The target was LolA, an outer membrane lipoprotein carrier protein from Alphaproteobacteria: MKKPKIYQSSIWIYFLIVFSVVLNYQIPTAYSQVNEIQVKISNFFKLLKSMEADFIQVGPSGNVSNGKIYLDLPGKLRIDYEKPNNILITCKGFWLTVQNRNLKTTNNIPLGSSPFSILIKKKLNFDNKSLRTDINNISGVISLKITSPENNEAEGLILEFSEKPFSLKKWIIKDTLGEITTVFIHKAKYNNKLSHLLFFPDNFPEQNNSN

The starting binder was an antibody Fv: VH: QVQLTESGPGLVAPSQSLSITCTVSGFSLSDAYMHWVRQPPGKGLEWLVVIDTDDEKQYNSALKSRLSISKDNSKSQVFLKMNSLQTDDTAMYYCARSVTMRYWGQGTTLTVSS VL: DIELTQSPATLSVTPGDSVSLSCRASQSVLHFLHWYQQKSHESPRLLIKYATKSLSGIPSRFSGSGSGTDFTLSINSVETEDFGMYFCQQMPNSQITFGGGTKLEIK

The predicted pose of the binder on its target:
Amino acid sequence: MKKPKIYQSSIWIYFLIVFSVVLNYQIPTAYSQVNEIQVKISNFFKLLKSMEADFIQVGPSGNVSNGKIYLDLPGKLRIDYEKPNNILITCKGFWLTVQNRNLKTTNNIPLGSSPFSILIKKKLNFDNKSLRTDINNISGVISLKITSPENNEAEGLILEFSEKPFSLKKWIIKDTLGEITTVFIHKAKYNNKLSHLLFFPDNFPEQNNSN
Amino acid sequence: QVQLTESGPGLVAPSQSLSITCTVSGFSLSDAYMHWVRQPPGKGLEWLVVIDTDDEKQYNSALKSRLSISKDNSKSQVFLKMNSLQTDDTAMYYCARSVTMRYWGQGTTLTVSS
Amino acid sequence: DIELTQSPATLSVTPGDSVSLSCRASQSVLHFLHWYQQKSHESPRLLIKYATKSLSGIPSRFSGSGSGTDFTLSINSVETEDFGMYFCQQMPNSQITFGGGTKLEIK
């Protein structure tokens, strides 16, 4: 079975610091259960058109940040950190724009350098050969590891779902520096229409890189 | 094994257009980031353009009005077109794969001369 | 645009010497700085990605450090095969740019 793989690099200094499992325990019954879980995960992504949620982030040093995250598939992302962090991350196309609103700085990096590229690309589905996935279910916690073959580094995104009810609960990000950030998702709302204006970066007249 | 090979006309006159082809093997072009980079003789590297897995493109802003990138996934080919050639467009032209440009072709030389 | 200034332009050394090559960005590029080696008549070769991450198959004598605006490529105990051009490259300005290069040559 072909496994898609996602590499990321980041900018994860701003984002993730922000800064940024067996022998086959399957018997035939276990194989059936894995197929059921794979179907649930596949359906989750197939039906996912948008998401709006609160998040709490724990960085590698234990620093806690919070804010709001918006996805509008395909290709649109907003991660809006509250003060004091005050970082804004937006994506609408090729570039992931990272803005420090305290310093009024803007950096644009390729989306493909980010583990989030898997979640927001036009070709997201488990039939896509460009993704590697590993699924584990331990005590009702479903762990989905996603990596891209485009990046030879095995950095990735781990999504955790509860099994009953089936629900996305957190994601774990390993950045290009090997550091781990954990993000807990709260109050998620799915598939509502979102304003396209959410996905524009802030305008900083004095620090604007209008180039 | 990943392989990239550039091919082009070698010599063209000023004001004409360039078309250079990068033929790839060992990977699916639809799964790859592809760049064009050039190097004038004895000088440094200049990035020209990238096309991503979703066919989104970003061009070197100084050259954007003259550049075009496209690809044909079924032929495993990426194309660079450049209009209104001038003598300072003389360079070695490379294609490169990956977000970080891990894989490079051997390059093809373009000379723009009357 | 972000300019990358590499220094020195030329570095003449004897095999066995340890050297440091500098790359300075005109504004922060975070850790999105990559190092390439280019030997005479060859294509560039990626050595270090994301400031500090060596590629598989790169000799351990090469290492990268720095973040923000100041970056260093270090070569411990230069070997004869290491002579050539070294370029830095940045990503976080929507315009990918290379530095002017440092030539590492035999003294």

Antibody residues are labelled HC (heavy chain) or LC (light chain) and numbered sequentially along each chain; residues without a chain label belong to LolA. The site ran from the aromatic pair F94 and W95, across the N107–P110 strand, to helical G112 and S113, with charged loop residues such as K121 and E150 nearby. All structures and binding effects described here were computed, not measured. Each mutant was compared with the reference, the best design up to that point.

The first mutant carried HC V99L in CDR-H3, where valine had packed against G112. The predicted effect was strongly positive, and this became the reference. Leucine kept G112 and also reached P110 and S113, while LC N93 gained a hydrogen bond to the N108 backbone. The longer nonpolar side chain probably filled space that valine had left open.

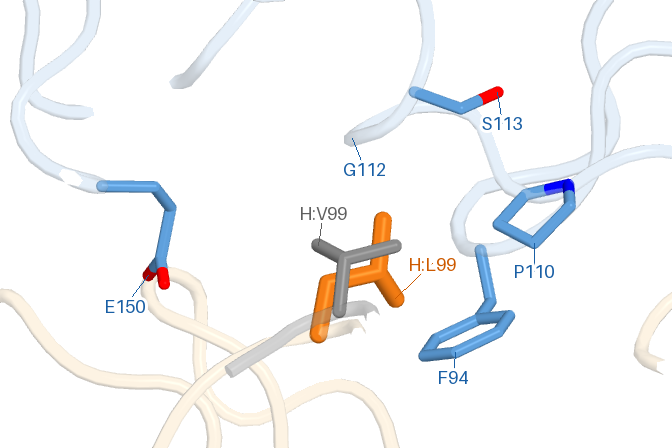
HC V99L is shown near P110, G112 and S113, with the old side chain gray, the new one orange and target residues blue. In every panel, a dashed line is a polar contact in that particular model; the discussion ignores those that don't recur across predictions.

LC L30R, in CDR-L1, replaced a leucine that rested on N107. It scored below the reference. Arginine only grazed V98 and N107, and HC T53 lost a backbone hydrogen bond to K123. The edit seemingly traded packing for a charge with no partner.

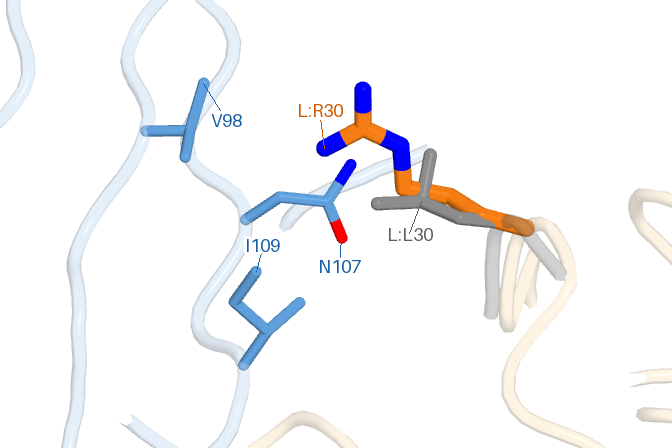
LC L30R is shown near V98, N107 and I109.

HC Y33W enlarged a CDR-H1 tyrosine that lay against F94, G112 and E150 and hydrogen-bonded to the G112 backbone. The calculation strongly disfavored it. The mutant could not be placed reliably on the target, perhaps because the double ring was too bulky.

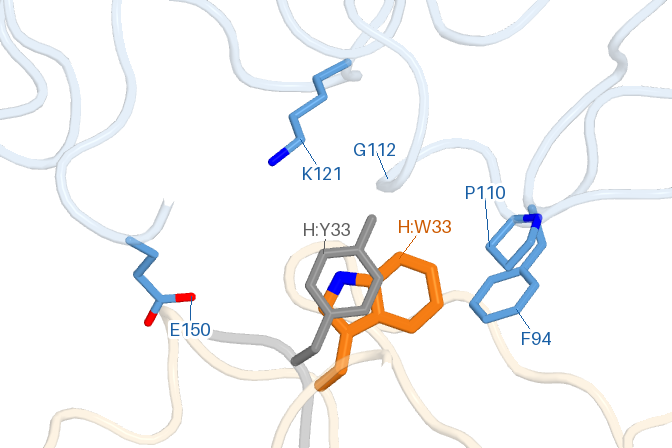
HC Y33W is shown near F94, G112 and K121.

In CDR-H2, HC Q58E altered a glutamine that touched F94 and W95 and hydrogen-bonded to the latter. The predicted effect was neutral, and glutamine stayed. Glutamate made the same contacts, as might be expected from its similar shape and ability to accept a hydrogen bond.

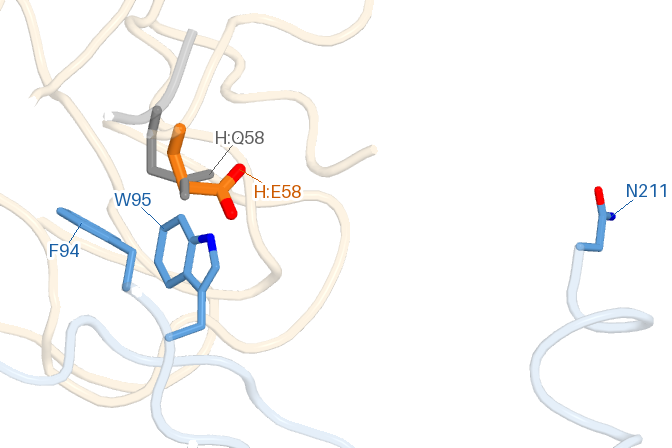
HC Q58E is shown beside F94 and W95.

HC D54Y, in the same loop, removed an aspartate lying against K121 and K122. This mutant scored below the reference. Tyrosine touched only K121, and HC T53 lost its bond to K123, although HC E56 gained contacts with G93 and the F94 backbone. A small acid probably suited this lysine-rich loop better.

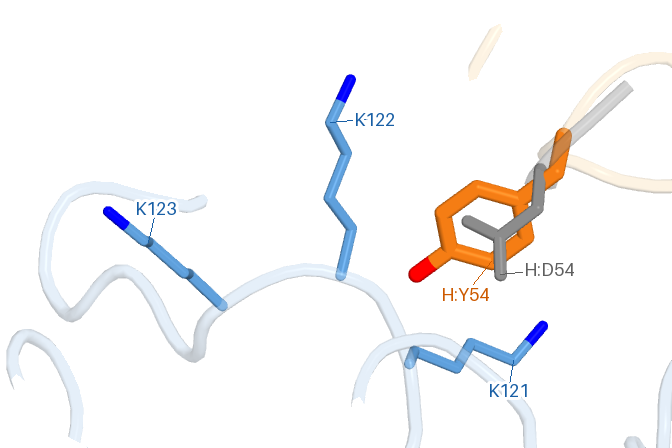
HC D54Y is shown near K121, K122 and K123.

LC Y50R replaced a CDR-L2 tyrosine packed on S113 and T176. Its predicted effect was negative. Arginine formed salt bridges with E153 and E155 and a hydrogen bond to the E153 backbone, but gave up the tyrosine's contacts, and LC H31 lost its hold on T176 and L177. Exposed charge pairs compete with water, and these apparently did not repay the losses.

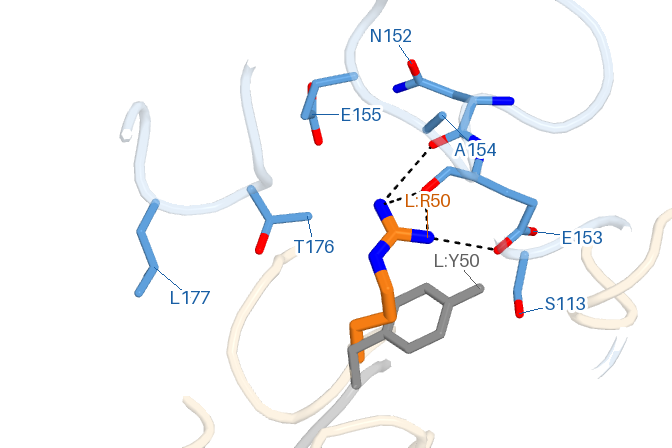
LC Y50R is shown near S113, E153, E155 and T176.

HC Y33H returned to the tyrosine that contacted F94, G112 and E150. It scored about level with the reference and was not kept. Histidine merely brushed F94 and G112, without the backbone hydrogen bond, so the contacts did not explain why it was tolerated.

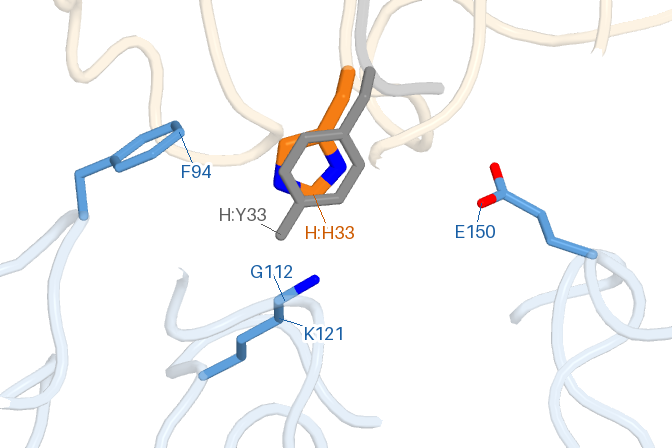
HC Y33H is shown near F94 and G112.

LC S94N lengthened a CDR-L3 serine that touched W95. The calculation favored this mutant, making it the new reference. Asparagine hydrogen-bonded to W95 and packed against both W95 and N108. Its extra reach likely outweighed the hydrogen bonds lost from HC D31 to S130 and from HC T53 to K123.

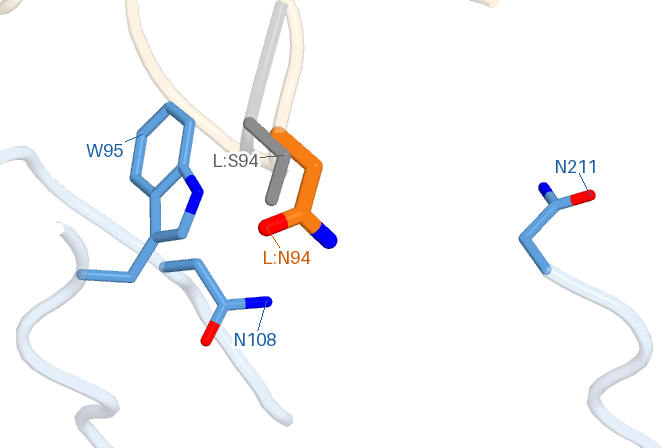
LC S94N is shown beside W95 and N108.

LC F32K put a charge in place of a CDR-L1 ring that sat on I109 and S113. The predicted effect was negative. Lysine kept both contacts and hydrogen-bonded to the S113 backbone, but LC L30 left N107 and LC N94 lost its bond to W95. A flexible, charged chain was probably a poorer cover for nonpolar I109.

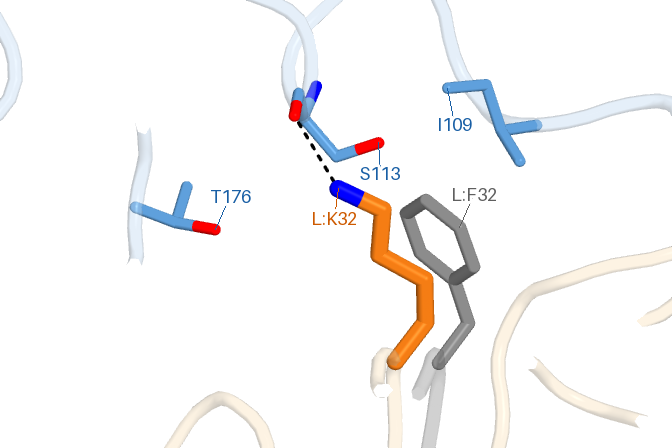
LC F32K is shown near I109 and S113.

With HC V50Y, a CDR-H2 valine packed against F94 became a large aromatic residue. The mutant scored far below the reference. No dependable binding arrangement emerged, suggesting too little room for the ring beside F94.

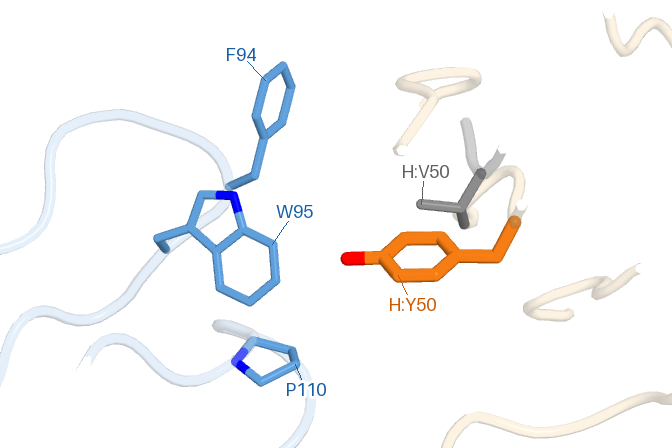
HC V50Y is shown near F94, W95 and P110.

HC Y33F removed just the hydroxyl from the tyrosine that packed on F94 and bonded to the G112 backbone. The calculation disfavored it. Phenylalanine kept F94 but lost the bond, and HC E56 left G93. Since histidine had been tolerated without that bond, ring polarity may have mattered more than the bond itself.

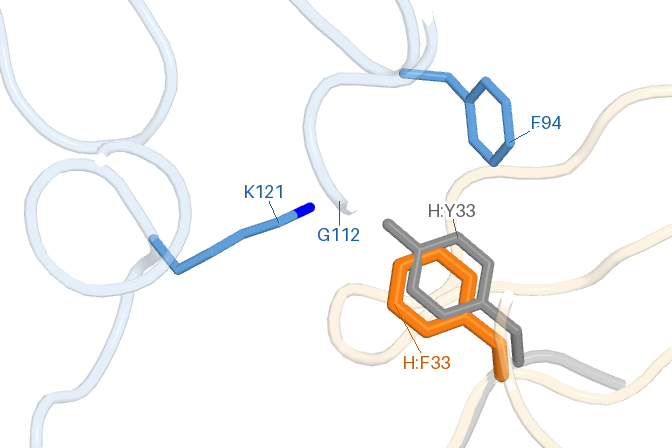
HC Y33F is shown near F94 and G112.

LC F32S shrank the phenylalanine covering I109 and S113. Here the predicted effect was strongly negative. Serine made no lasting contact with the target, and HC S98 lost a hydrogen bond to E150, though LC Y50 gained one to S113. Together with the milder penalty for lysine, this suggested that the position needed bulk, preferably nonpolar.

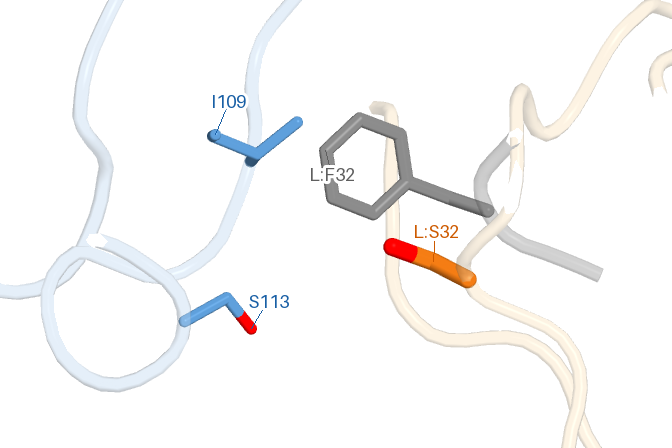
LC F32S is shown near I109 and S113.

HC Y33R offered a long, positively charged side chain in place of the tyrosine at F94 and G112. It was heavily disfavored by the calculation. As with tryptophan, the model found no convincing placement. Polarity alone evidently was not enough, and a ring of modest size seemed to fit best.

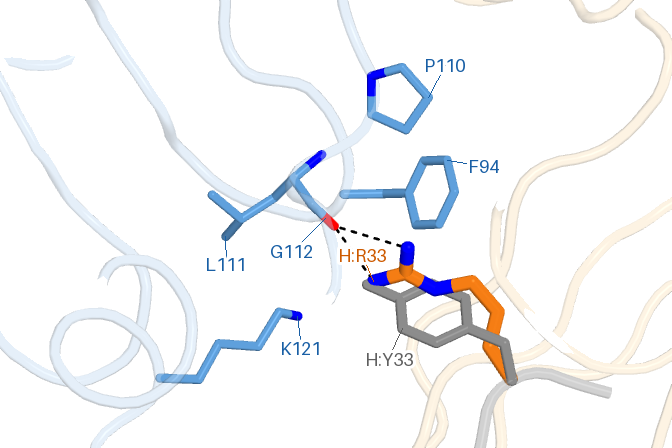
HC Y33R is shown near F94, G112 and K121.

LC N94D charged the asparagine that bonded to W95 and packed on W95 and N108. This scored below the reference. Aspartate retained those contacts and even added a hydrogen bond to N108, so the local contacts did not account for the drop. The cost of partly burying a charge was one possible cause.

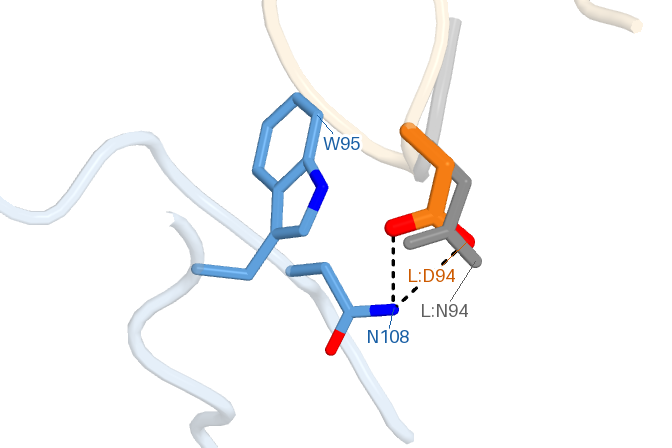
LC N94D is shown beside W95 and N108.

LC K49L changed a framework lysine that had paired with E153 in the starting design but had no stable target contact in the reference. The predicted score was essentially unchanged, and lysine stayed. Leucine made no lasting contact either, so the position probably contributed little.

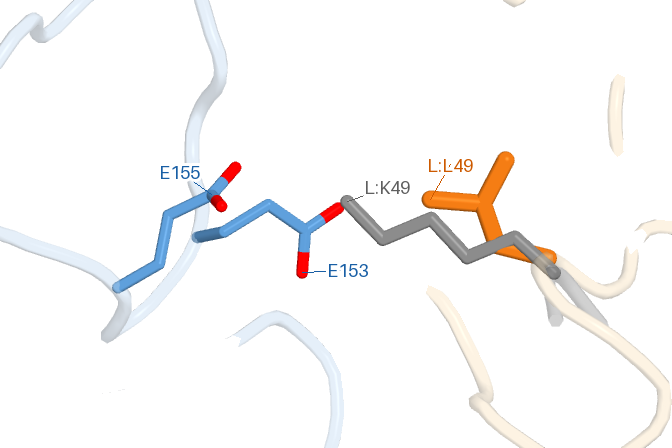
LC K49L is shown near E153 and E155.

LC P92F replaced a CDR-L3 proline that only skimmed W95, N108 and I109. The mutant scored above the reference and took its place. Phenylalanine packed on N107 and I109, LC F32 gained P110, and LC I96 reached F94 and W95. Some contacts disappeared, including HC D52 with F94 and LC L30 with N107, but fuller nonpolar packing along the strand likely compensated.

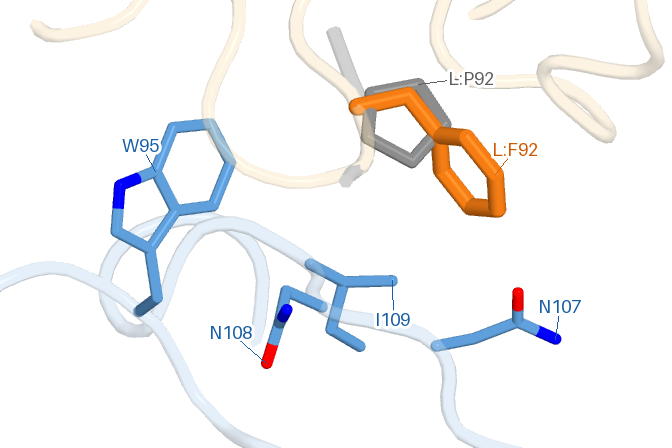
LC P92F is shown near W95, N107, N108 and I109.

HC L99N swapped the leucine, now touching F94, P110, G112 and S113, for a polar residue of similar size. Its predicted effect was negative. Asparagine retained only G112, and HC Y33 lost its bond to the G112 backbone. Like the earlier valine, it apparently could not fill this spot as leucine did.

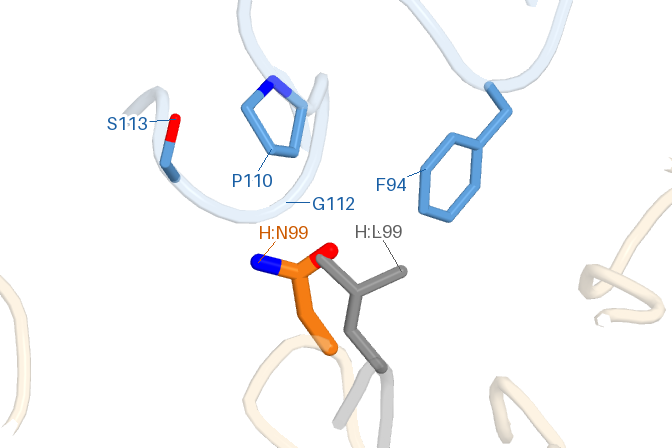
HC L99N is shown near F94, P110, G112 and S113.

The best design overall combined HC V99L, LC S94N and LC P92F. It scored far above the starting antibody, with a confidently predicted interface: VH: QVQLTESGPGLVAPSQSLSITCTVSGFSLSDAYMHWVRQPPGKGLEWLVVIDTDDEKQYNSALKSRLSISKDNSKSQVFLKMNSLQTDDTAMYYCARSLTMRYWGQGTTLTVSS VL: DIELTQSPATLSVTPGDSVSLSCRASQSVLHFLHWYQQKSHESPRLLIKYATKSLSGIPSRFSGSGSGTDFTLSINSVETEDFGMYFCQQMFNNQITFGGGTKLEIK

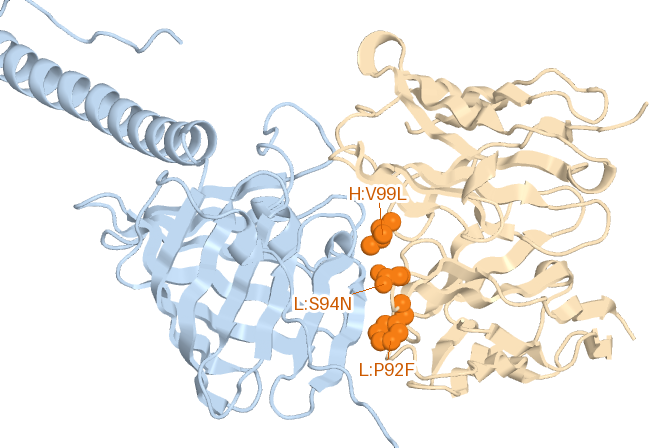
The final complex is shown with the target pale blue, the binder pale orange and side chains that differ from the start as orange spheres.

For this site, the predictions favored close, mostly nonpolar packing over F94, I109, P110 and G112. That meant leucine at HC 99 and phenylalanine at LC 32 and LC 92, with a small valine at HC 50 and a modest polar ring, tyrosine or histidine, at HC 33. Around that core, they favored neutral asparagine at LC 94 against W95 and N108, aspartate at HC 54 by the lysine loop, tyrosine at LC 50 and leucine at LC 30. HC 58 accepted glutamine or glutamate, and LC 49 lysine or leucine.

The calculations most strongly disfavored oversized side chains beside F94 and the loss of bulk over I109. They also disfavored new charges at LC 30, 32, 50 and 94, even where those brought extra hydrogen bonds or salt bridges.